Q: The target is a DJ-1/PfpI domain-containing protein from Bacillota.

Target sequence: MRTAVLLDEGFEELEAMAPIALLRRGGIDVDMVSPENRTGETGRFGVILSETIPMEDYDFSQADCLLLPGGPGHVNLEKNEKVREQIRNFYNDENKVLAAICASPTILGRMGLLKGKKYTCFKSMNEDFGGEYQEDYAVTDGNLVTGKSAAAAIDFAFAVMEKLTGKDHTDQVKASIYYDADC

Starting minibinder sequence: MYEEFQYYVENGENPDEGYNSFLKYVKDNVGEDEYYEYLLFKYYLFEEYDYYVPPGEDPYDIFERAYREFF

This is the structural model for those sequences.
Amino acid sequence: MRTAVLLDEGFEELEAMAPIALLRRGGIDVDMVSPENRTGETGRFGVILSETIPMEDYDFSQADCLLLPGGPGHVNLEKNEKVREQIRNFYNDENKVLAAICASPTILGRMGLLKGKKYTCFKSMNEDFGGEYQEDYAVTDGNLVTGKSAAAAIDFAFAVMEKLTGKDHTDQVKASIYYDADC
Amino acid sequence: MYEEFQYYVENGENPDEGYNSFLKYVKDNVGEDEYYEYLLFKYYLFEEYDYYVPPGEDPYDIFERAYREFF
């Protein structure tokens, strides 16, 4: 299993790092891909992630999941035509997962891809995208996984993991880090 | 663009709806580069300008202050 995480300047650090770290803890390969073709990207709060793969060199056919962190970097993702092309490709392939959190689900909304879908996003940025907005921290509808905000980053990461590897494997990873407060 | 921003924000059902109408105006009438700049401002205005409106303060004044600080 392999996830491509798109990182552009202004990515939200919690929303990127929680899925990167948790998916890797679950044995899922994670590629950090730069749509700007850089080998490092600076987040909203100044954290630098190095070793990013230039998007021009990245083969998306190897990825089972495309993941979009939020933050002001979501604007940089949205204005990139090749990013929008990959969003459509992953959205339209039912054997792949499209994942977006916080401001980034609103990219899908402006592209018309939330029509008839259950989803979440940063509440104040929600509009009438023609879907069913949910107050949950993470929402799965078919191959679409959406996360509400930075506070939801861990829940969102586990929702993506569950879609990729199933509930039993995800529950083992959750237990390994004491995620479920009932234990 | 400040005058257009004021017009749409003041004539919306609320400041957020007004700003979304302003964004549509920019996309339709101004240009794509400007649209993305104002979309970035929307992120800061709606997500990071944790505007607490003290009792008696006008939310529209908060939007105008944010505009001046960003631009």
């Amino acid at each position: 299993m392999r996830t491509a995480v798109l990182l552009d300047e202004g990515f939200e650090e919690l929303e990127a790092m929680a899925p990167i770290a948790l998916l890797r803890r679950g044995g899922i390969d994670v590629d950090m891909v730069s749509p700007e073709n850089r080998t490092g990207e600076t987040g909203r709060f100044g954290v630098i992630l190095s070793e990013t793969i230039p998007m021009e060199d990245y083969d998306f056919s190897q990825a089972d999941c495309l993941l979009l962190p939020g933050g002001p970097g979501h604007v940089n993702l949205e204005k990139n035509e090749k990013v929008r092309e990959q969003i459509r490709n992953f959205y339209n392939d039912e054997n792949k997962v499209l994942a977006a959190i916080c401001a980034s689900p609103t990219i899908l909304g402006r592209m018309g891809l939330l029509k008839g879908k259950k989803y979440t996003c940063f509440k104040s940025m929600n509009e009438d995208f023609g879907g069913e907005y949910q107050e949950d921290y993470a929402v799965t509808d078919g191959n679409l996984v959406t996360g509400k905000s930075a506070a939801a980053a861990i829940d969102f990461a586990f929702a993506v993991m569950e879609k990729l590897t199933g509930k039993d494997h995800t529950d083992q990873v959750k237990a390994s880090i004491y995620y479920d407060a009932d234990c | 663009m400040y005058e257009e921003f004021q017009y749409y924000v003041e004539n919306g059902e609320n400041p957020d709806e007004g700003y979304n109408s302003f964004l549509k105006y920019v996309k339709d009438n101004v240009g794509e580069d400007e649209y993305y700049e104002y979309l970035l401002f929307k992120y800061y205005l709606f997500e990071e300008y944790d505007y607490y409106v003290p009792p008696g303060e006008d939310p529209y004044d908060i939007f105008e202050r944010a505009y001046r600080e960003f631009f």

All structures and binding outcomes here are computed predictions, and none has been measured.

What does P55N do to the binder in the first round?

A: It is predicted to stabilize the complex greatly, and becomes the baseline. Neither proline nor asparagine at this spot in helix 3 keeps a steady target contact. Elsewhere, binder Tyr43 gains packing on target Phe122, and binder Glu47 forms a salt bridge with target Arg44. Proline lacks a backbone amide hydrogen, so removing it may let the helix settle differently.

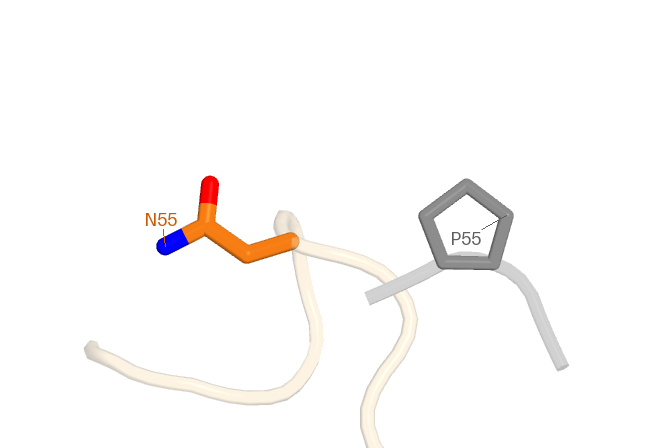
P55N with the old binder overlaid and no target residue near enough to draw; close-ups show old side chains gray, new ones orange and target residues blue. Each close-up shows one of several predicted models, with close polar atoms joined by dashes; some don't hold up in repeat predictions, and the text doesn't count them.

Q: What about Y35S with F46N?

A: The pair scores far below the baseline. In helix 3, binder Tyr35 grazes target Arg110 and Phe46 rests on target Ser124. With small polar groups replacing both rings, no reliable binding pose emerges, and either replacement could be responsible.

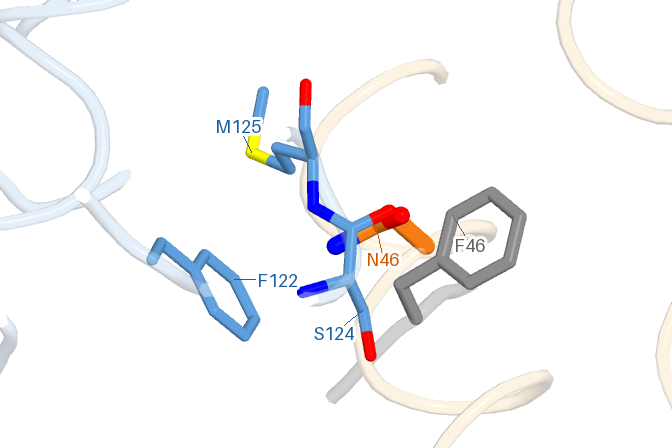
F46N overlaid on the earlier pose, beside target Phe122, Ser124 and Met125.

Q: How do E47Q and D50K fare?

A: The modelled interaction gets much weaker, and the binder's placement becomes uncertain. Binder Glu47 pairs with target Arg44, while Asp50 hydrogen-bonds to target Ser124. Neutralizing one acid and reversing the other's charge plausibly disrupts these polar links, though their separate importance is unknown.

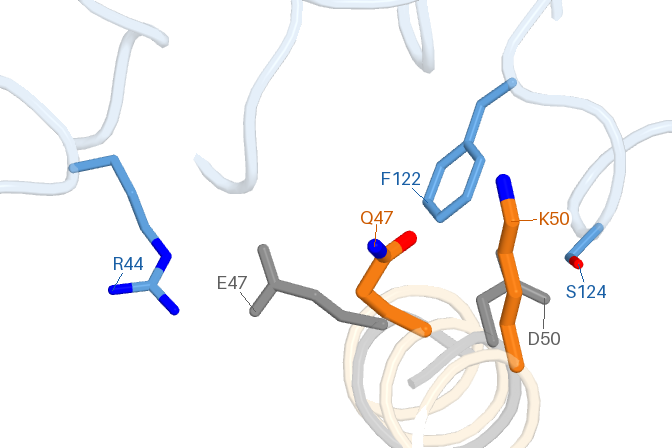
E47Q and D50K overlaid on the earlier pose, with target Arg44, Phe122 and Ser124.

Q: And Y35W on its own?

A: It is predicted to be highly deleterious, leaving no dependable pose. Binder Tyr35 only brushes target Arg110, so the contacts do not explain a loss this large. The bulkier indole may fit poorly there or disturb the binder's own packing.

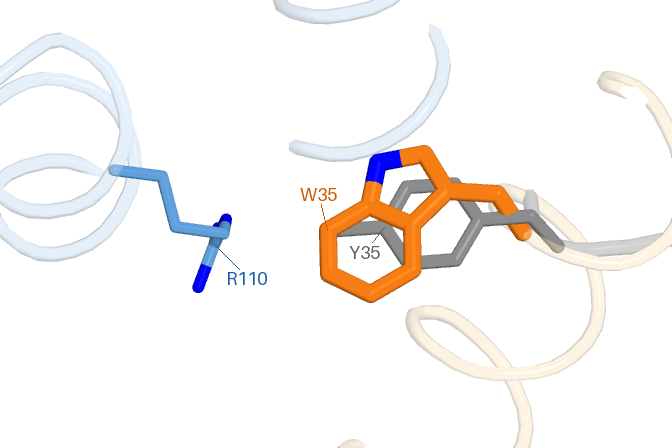
Y35W beside target Arg110.

Q: What happens with Y36H and L39M?

A: Together they are predicted to destabilize the complex severely. Binder Tyr36 lies against target Val75 and Lys79, and Leu39 against Val75 and Arg110, all helical residues. A smaller, more polar ring and a more flexible chain may cover this patch less well, but the variant has no trustworthy pose to inspect.

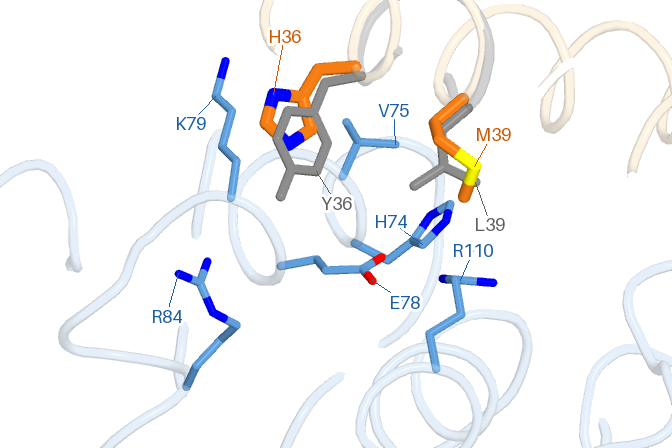
Y36H and L39M near target Val75, Glu78, Lys79 and Arg110.

Q: What does F46A do?

A: It is predicted to be neutral, and is not carried forward. Binder Ala46 keeps the phenylalanine's contact with target Ser124 and adds Phe122, which binder Glu47 now also touches. The ring seems dispensable, perhaps because a methyl group lets the helix sit close.

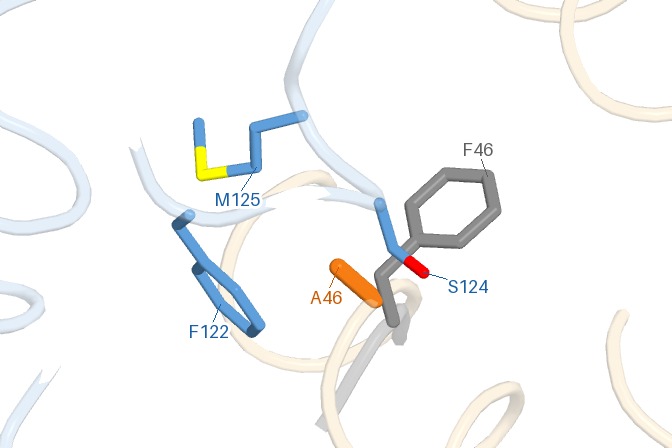
F46A with target Phe122, Ser124 and Met125.

Q: How about Y36I?

A: This variant scores far below the baseline and finds no convincing pose. Isoleucine is hydrophobic, but shorter than tyrosine and branched near the backbone. It probably cannot reproduce the broad surface that binder Tyr36 lays across target Val75 and Lys79.

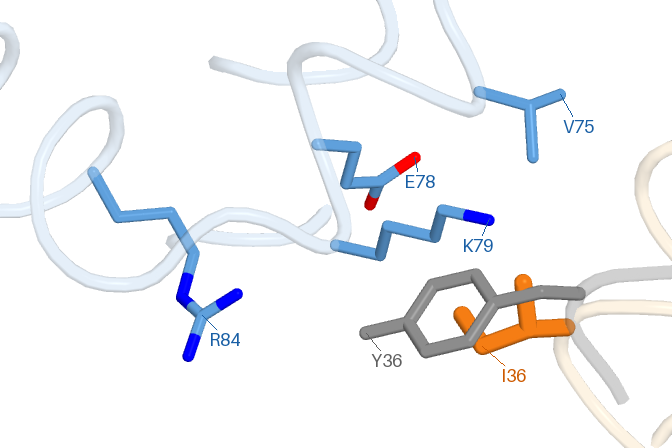
Y36I near target Val75, Glu78, Lys79 and Arg84.

Q: What comes of Y36G plus Y43H?

A: The predicted effect is very harmful, with no settled pose. Glycine removes binder Tyr36's side chain and tends to loosen helices. Histidine shrinks binder Tyr43, which nestles among target Gly71, Pro72, His74, Ala103, Phe122 and Met125. Either change could cost substantial packing.

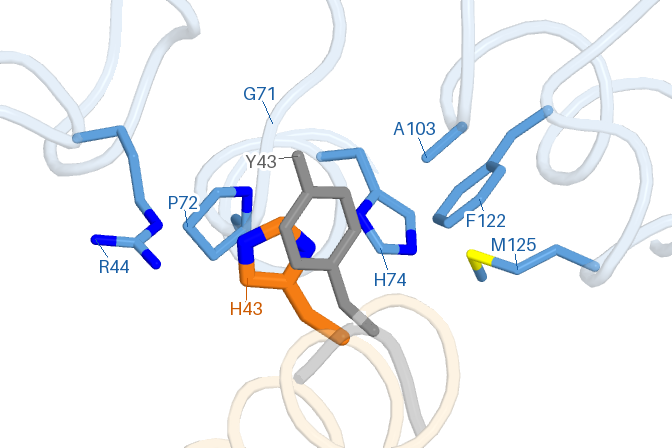
Y43H overlaid on the earlier pose, amid target Gly71, Pro72, His74, Ala103, Phe122 and Met125.

Q: And Y36E with Y44E?

A: The modelled interaction weakens sharply, and the pose is no longer reliable. Binder Tyr36 covers target Val75 and Lys79, while binder Tyr44 leans on target Arg44 and Pro72. Glutamates might seem suited to those basic neighbors, but any attraction apparently fails to make up for losing the rings.

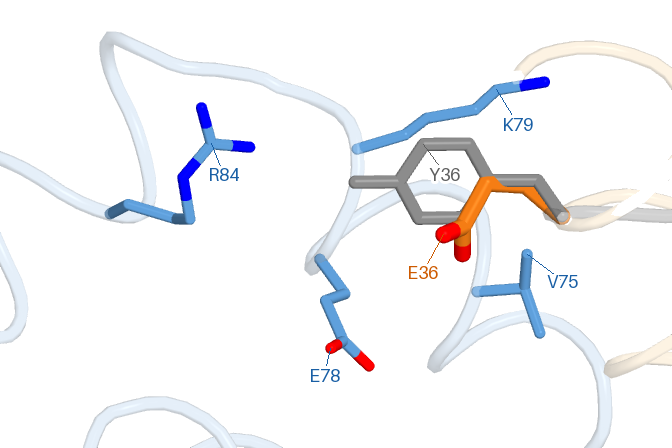
Y36E overlaid on the earlier pose, near target Val75, Glu78, Lys79 and Arg84.

Q: How does the binder respond to Y35T and Y36F?

A: It scores far below the baseline, without a credible pose. Phenylalanine keeps the ring that meets target Val75 and Lys79, dropping only the hydroxyl. Threonine replaces the tyrosine near target Arg110 and is less favorable in helices. The pair therefore cannot establish that Tyr36 needs its hydroxyl.

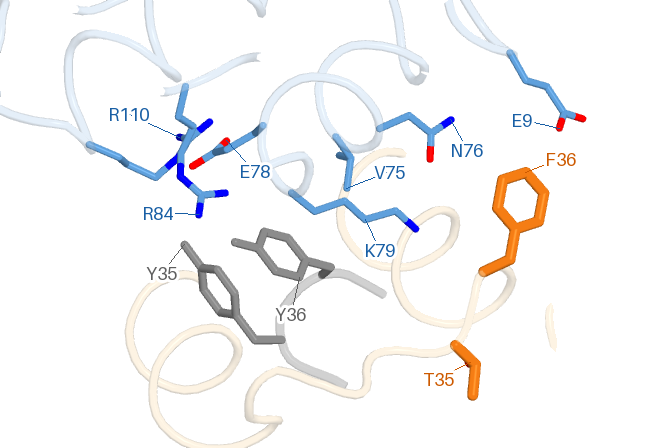
Y35T and Y36F overlaid on the earlier pose, near target Val75, Glu78, Lys79 and Arg110.

Q: What about L39H and F46H?

A: They are predicted to be strongly deleterious, and no clear pose remains. Binder Leu39 meets target Val75 and Arg110, and Phe46 meets target Ser124. Polar imidazoles may be costly to bury at these sites, though neither is tested alone.

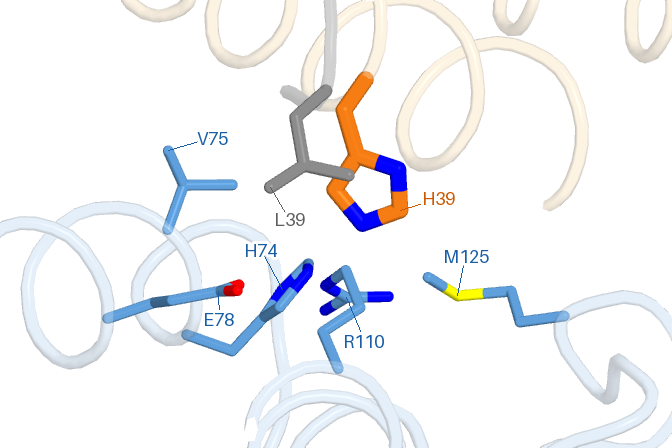
L39H near target His74, Val75, Glu78, Arg110 and Met125.

Q: What is the effect of N20R?

A: The modelled interaction gets weaker, so the baseline stays. In binder helix 2, both Asn20 and Arg20 lie against Glu127 in a target loop. The opposite charges yield no predicted salt bridge, and the contacts leave the decline unexplained.

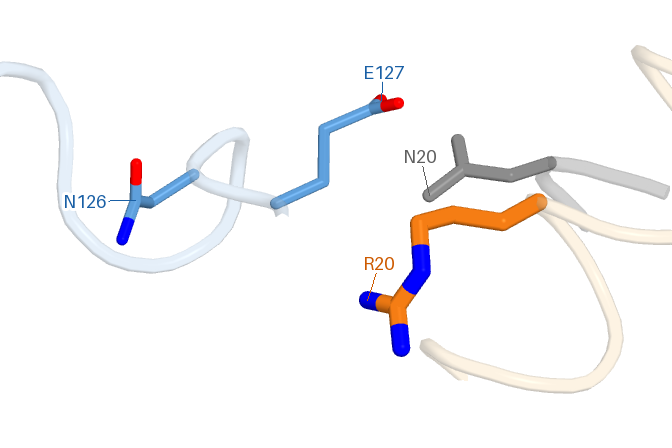
N20R beside target Asn126 and Glu127.

Q: And Y43Q together with F46E?

A: This pair is predicted to destabilize the complex greatly, leaving its arrangement uncertain. Glutamine removes binder Tyr43's ring from the pocket around target Pro72 and Ala103, while glutamate puts a charge where Phe46 meets target Ser124. Both plausibly suit these packed sites poorly.

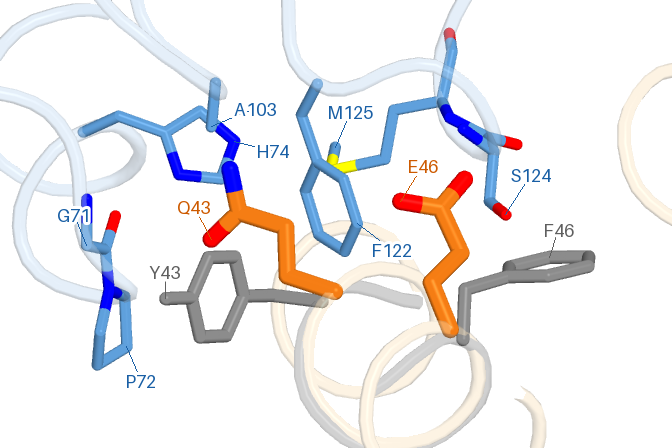
Y43Q and F46E overlaid on the earlier pose, with target Pro72, His74, Ala103, Phe122, Ser124 and Met125.

Q: What does Y43N do alone?

A: It is predicted to be very harmful, again with no reliable pose. This isolates binder Tyr43, whose ring spans the target from Gly71 and Pro72 to Phe122 and Met125. Short, polar asparagine probably leaves much of that space unfilled.

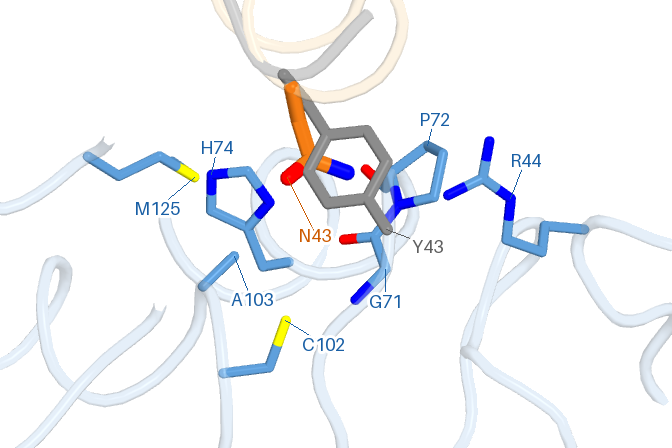
Y43N among target Gly71, Pro72, His74, Ala103 and Met125.

Q: How do L39F and Y44F turn out?

A: They score far below the baseline, and the binder cannot be placed with confidence. Phenylalanine adds bulk where binder Leu39 fits against target Val75 and Arg110, and drops the hydroxyl from binder Tyr44 beside target Arg44 and Pro72. Either could matter, so preserving hydrophobic character appears insufficient.

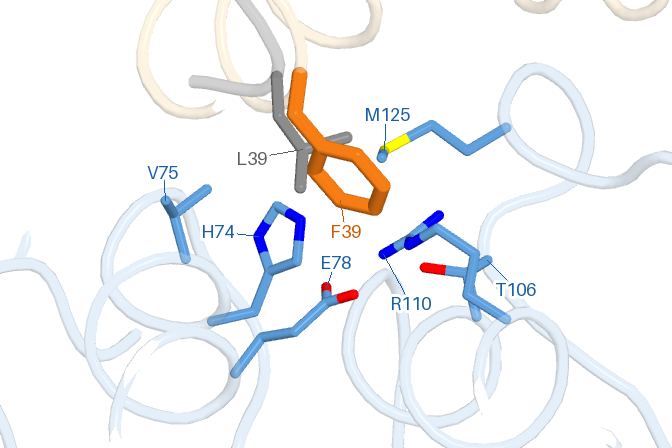
L39F overlaid on the earlier pose, near target His74, Val75, Glu78 and Arg110.

Q: What about D16L with L40K?

A: The modelled interaction gets stronger, and both replacements join the baseline. In binder helix 2, Asp16 has no steady target contact, whereas Leu16 lightly touches target Ser124. Binder Lys40 retains the leucine's packing on target Val75, presumably through its hydrocarbon stem, but loses Pro72. Binder Phe46 also gains target Met125. Neither replacement can be credited alone.

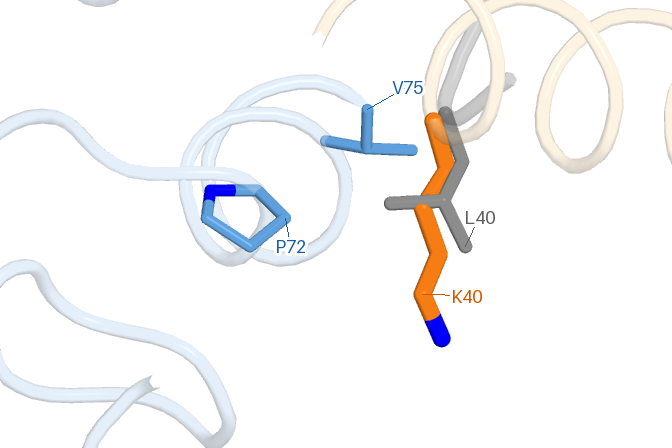
L40K beside target Pro72 and Val75.

Q: And F46Q?

A: It is predicted to be severely deleterious, with no dependable pose. Binder Phe46 now rests on target Ser124 and Met125. Since alanine was tolerated earlier, losing the ring is an unlikely explanation, and burying a polar amide seems the likelier problem.

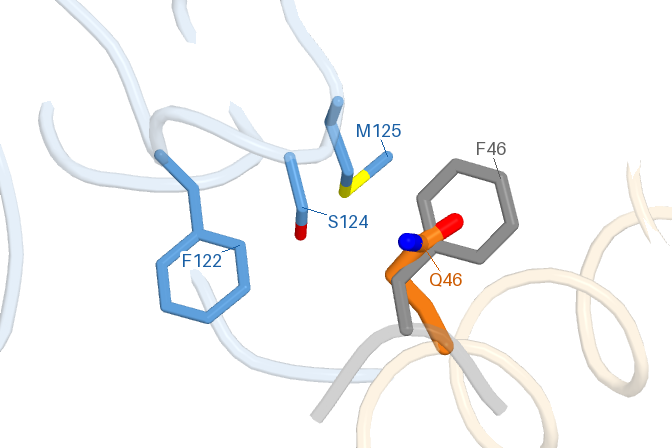
F46Q with target Phe122, Ser124 and Met125.

Q: What happens with F46A and E48D?

A: The pair is predicted to be beneficial, and both are kept. Binder Ala46 contacts target Phe122 and Ser124, giving up Met125, while neither acid at position 48 touches the target steadily. Binder Leu16 settles onto Ser124, Tyr43 gains Met125, Glu47 gains Phe122, and Tyr36 loses Val75. F46A alone was neutral on an earlier baseline, so the gain could reflect E48D, the changed background or their combination.

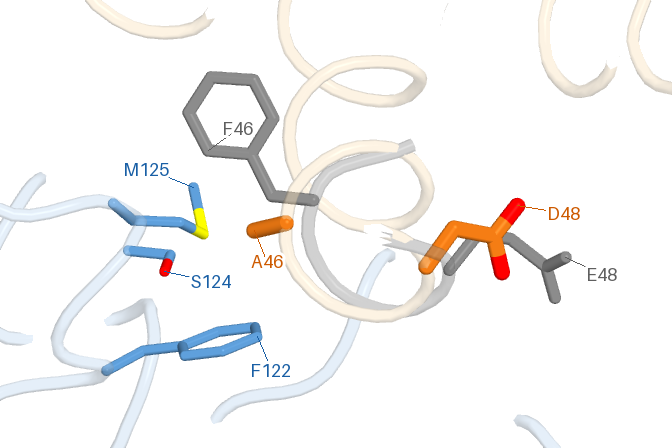
F46A and E48D, with target Phe122, Ser124 and Met125.

Q: Which design is best overall?

A: The one carrying D16L, L40K, F46A, E48D and P55N. It scores far above the start, with a confidently predicted interface.

Final sequence: MYEEFQYYVENGENPLEGYNSFLKYVKDNVGEDEYYEYLKFKYYLAEDYDYYVPNGEDPYDIFERAYREFF

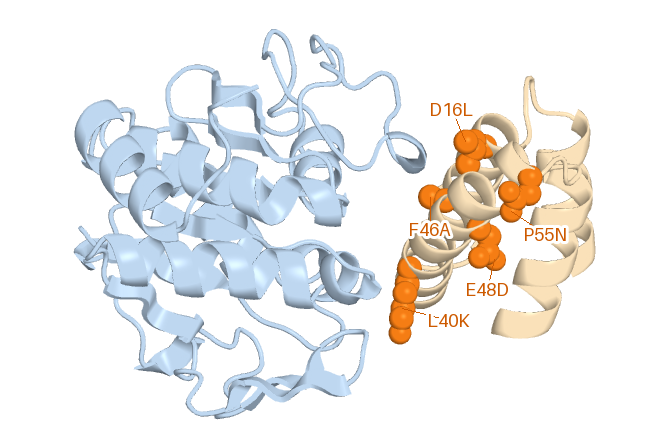
The whole final complex, with the target pale blue, the binder pale orange and side chains that differ from the start as orange spheres.

Q: What does this target want from a binder?

A: The predictions favor an interface carried by binder helix 3. Tyr43 supplies a large ring for the pocket lined by target Gly71, Pro72, His74, Ala103, Phe122 and Met125, and Tyr36 supplies another against target Glu78 and Lys79. Position 46 suits a nonpolar side chain, with alanine sufficient beside target Phe122 and Ser124.

On evidence from paired replacements only, the predictions also favor Leu39 against target Val75 and Arg110, Tyr44 against target Pro72 and Arg44, and acids at 47 and 50 for target Arg44 and Ser124. Binder Lys42 forms a salt bridge with target Glu127 despite lying near the like-charged Arg110, but is never varied. Leu16, Lys40 and Asp48 belong to favorable pairs, while asparagine is preferred to proline at 55, away from the contacts.

The predictions argue against shrinking binder Tyr36 or Tyr43, polar side chains at 46, tryptophan at 35 and arginine at 20.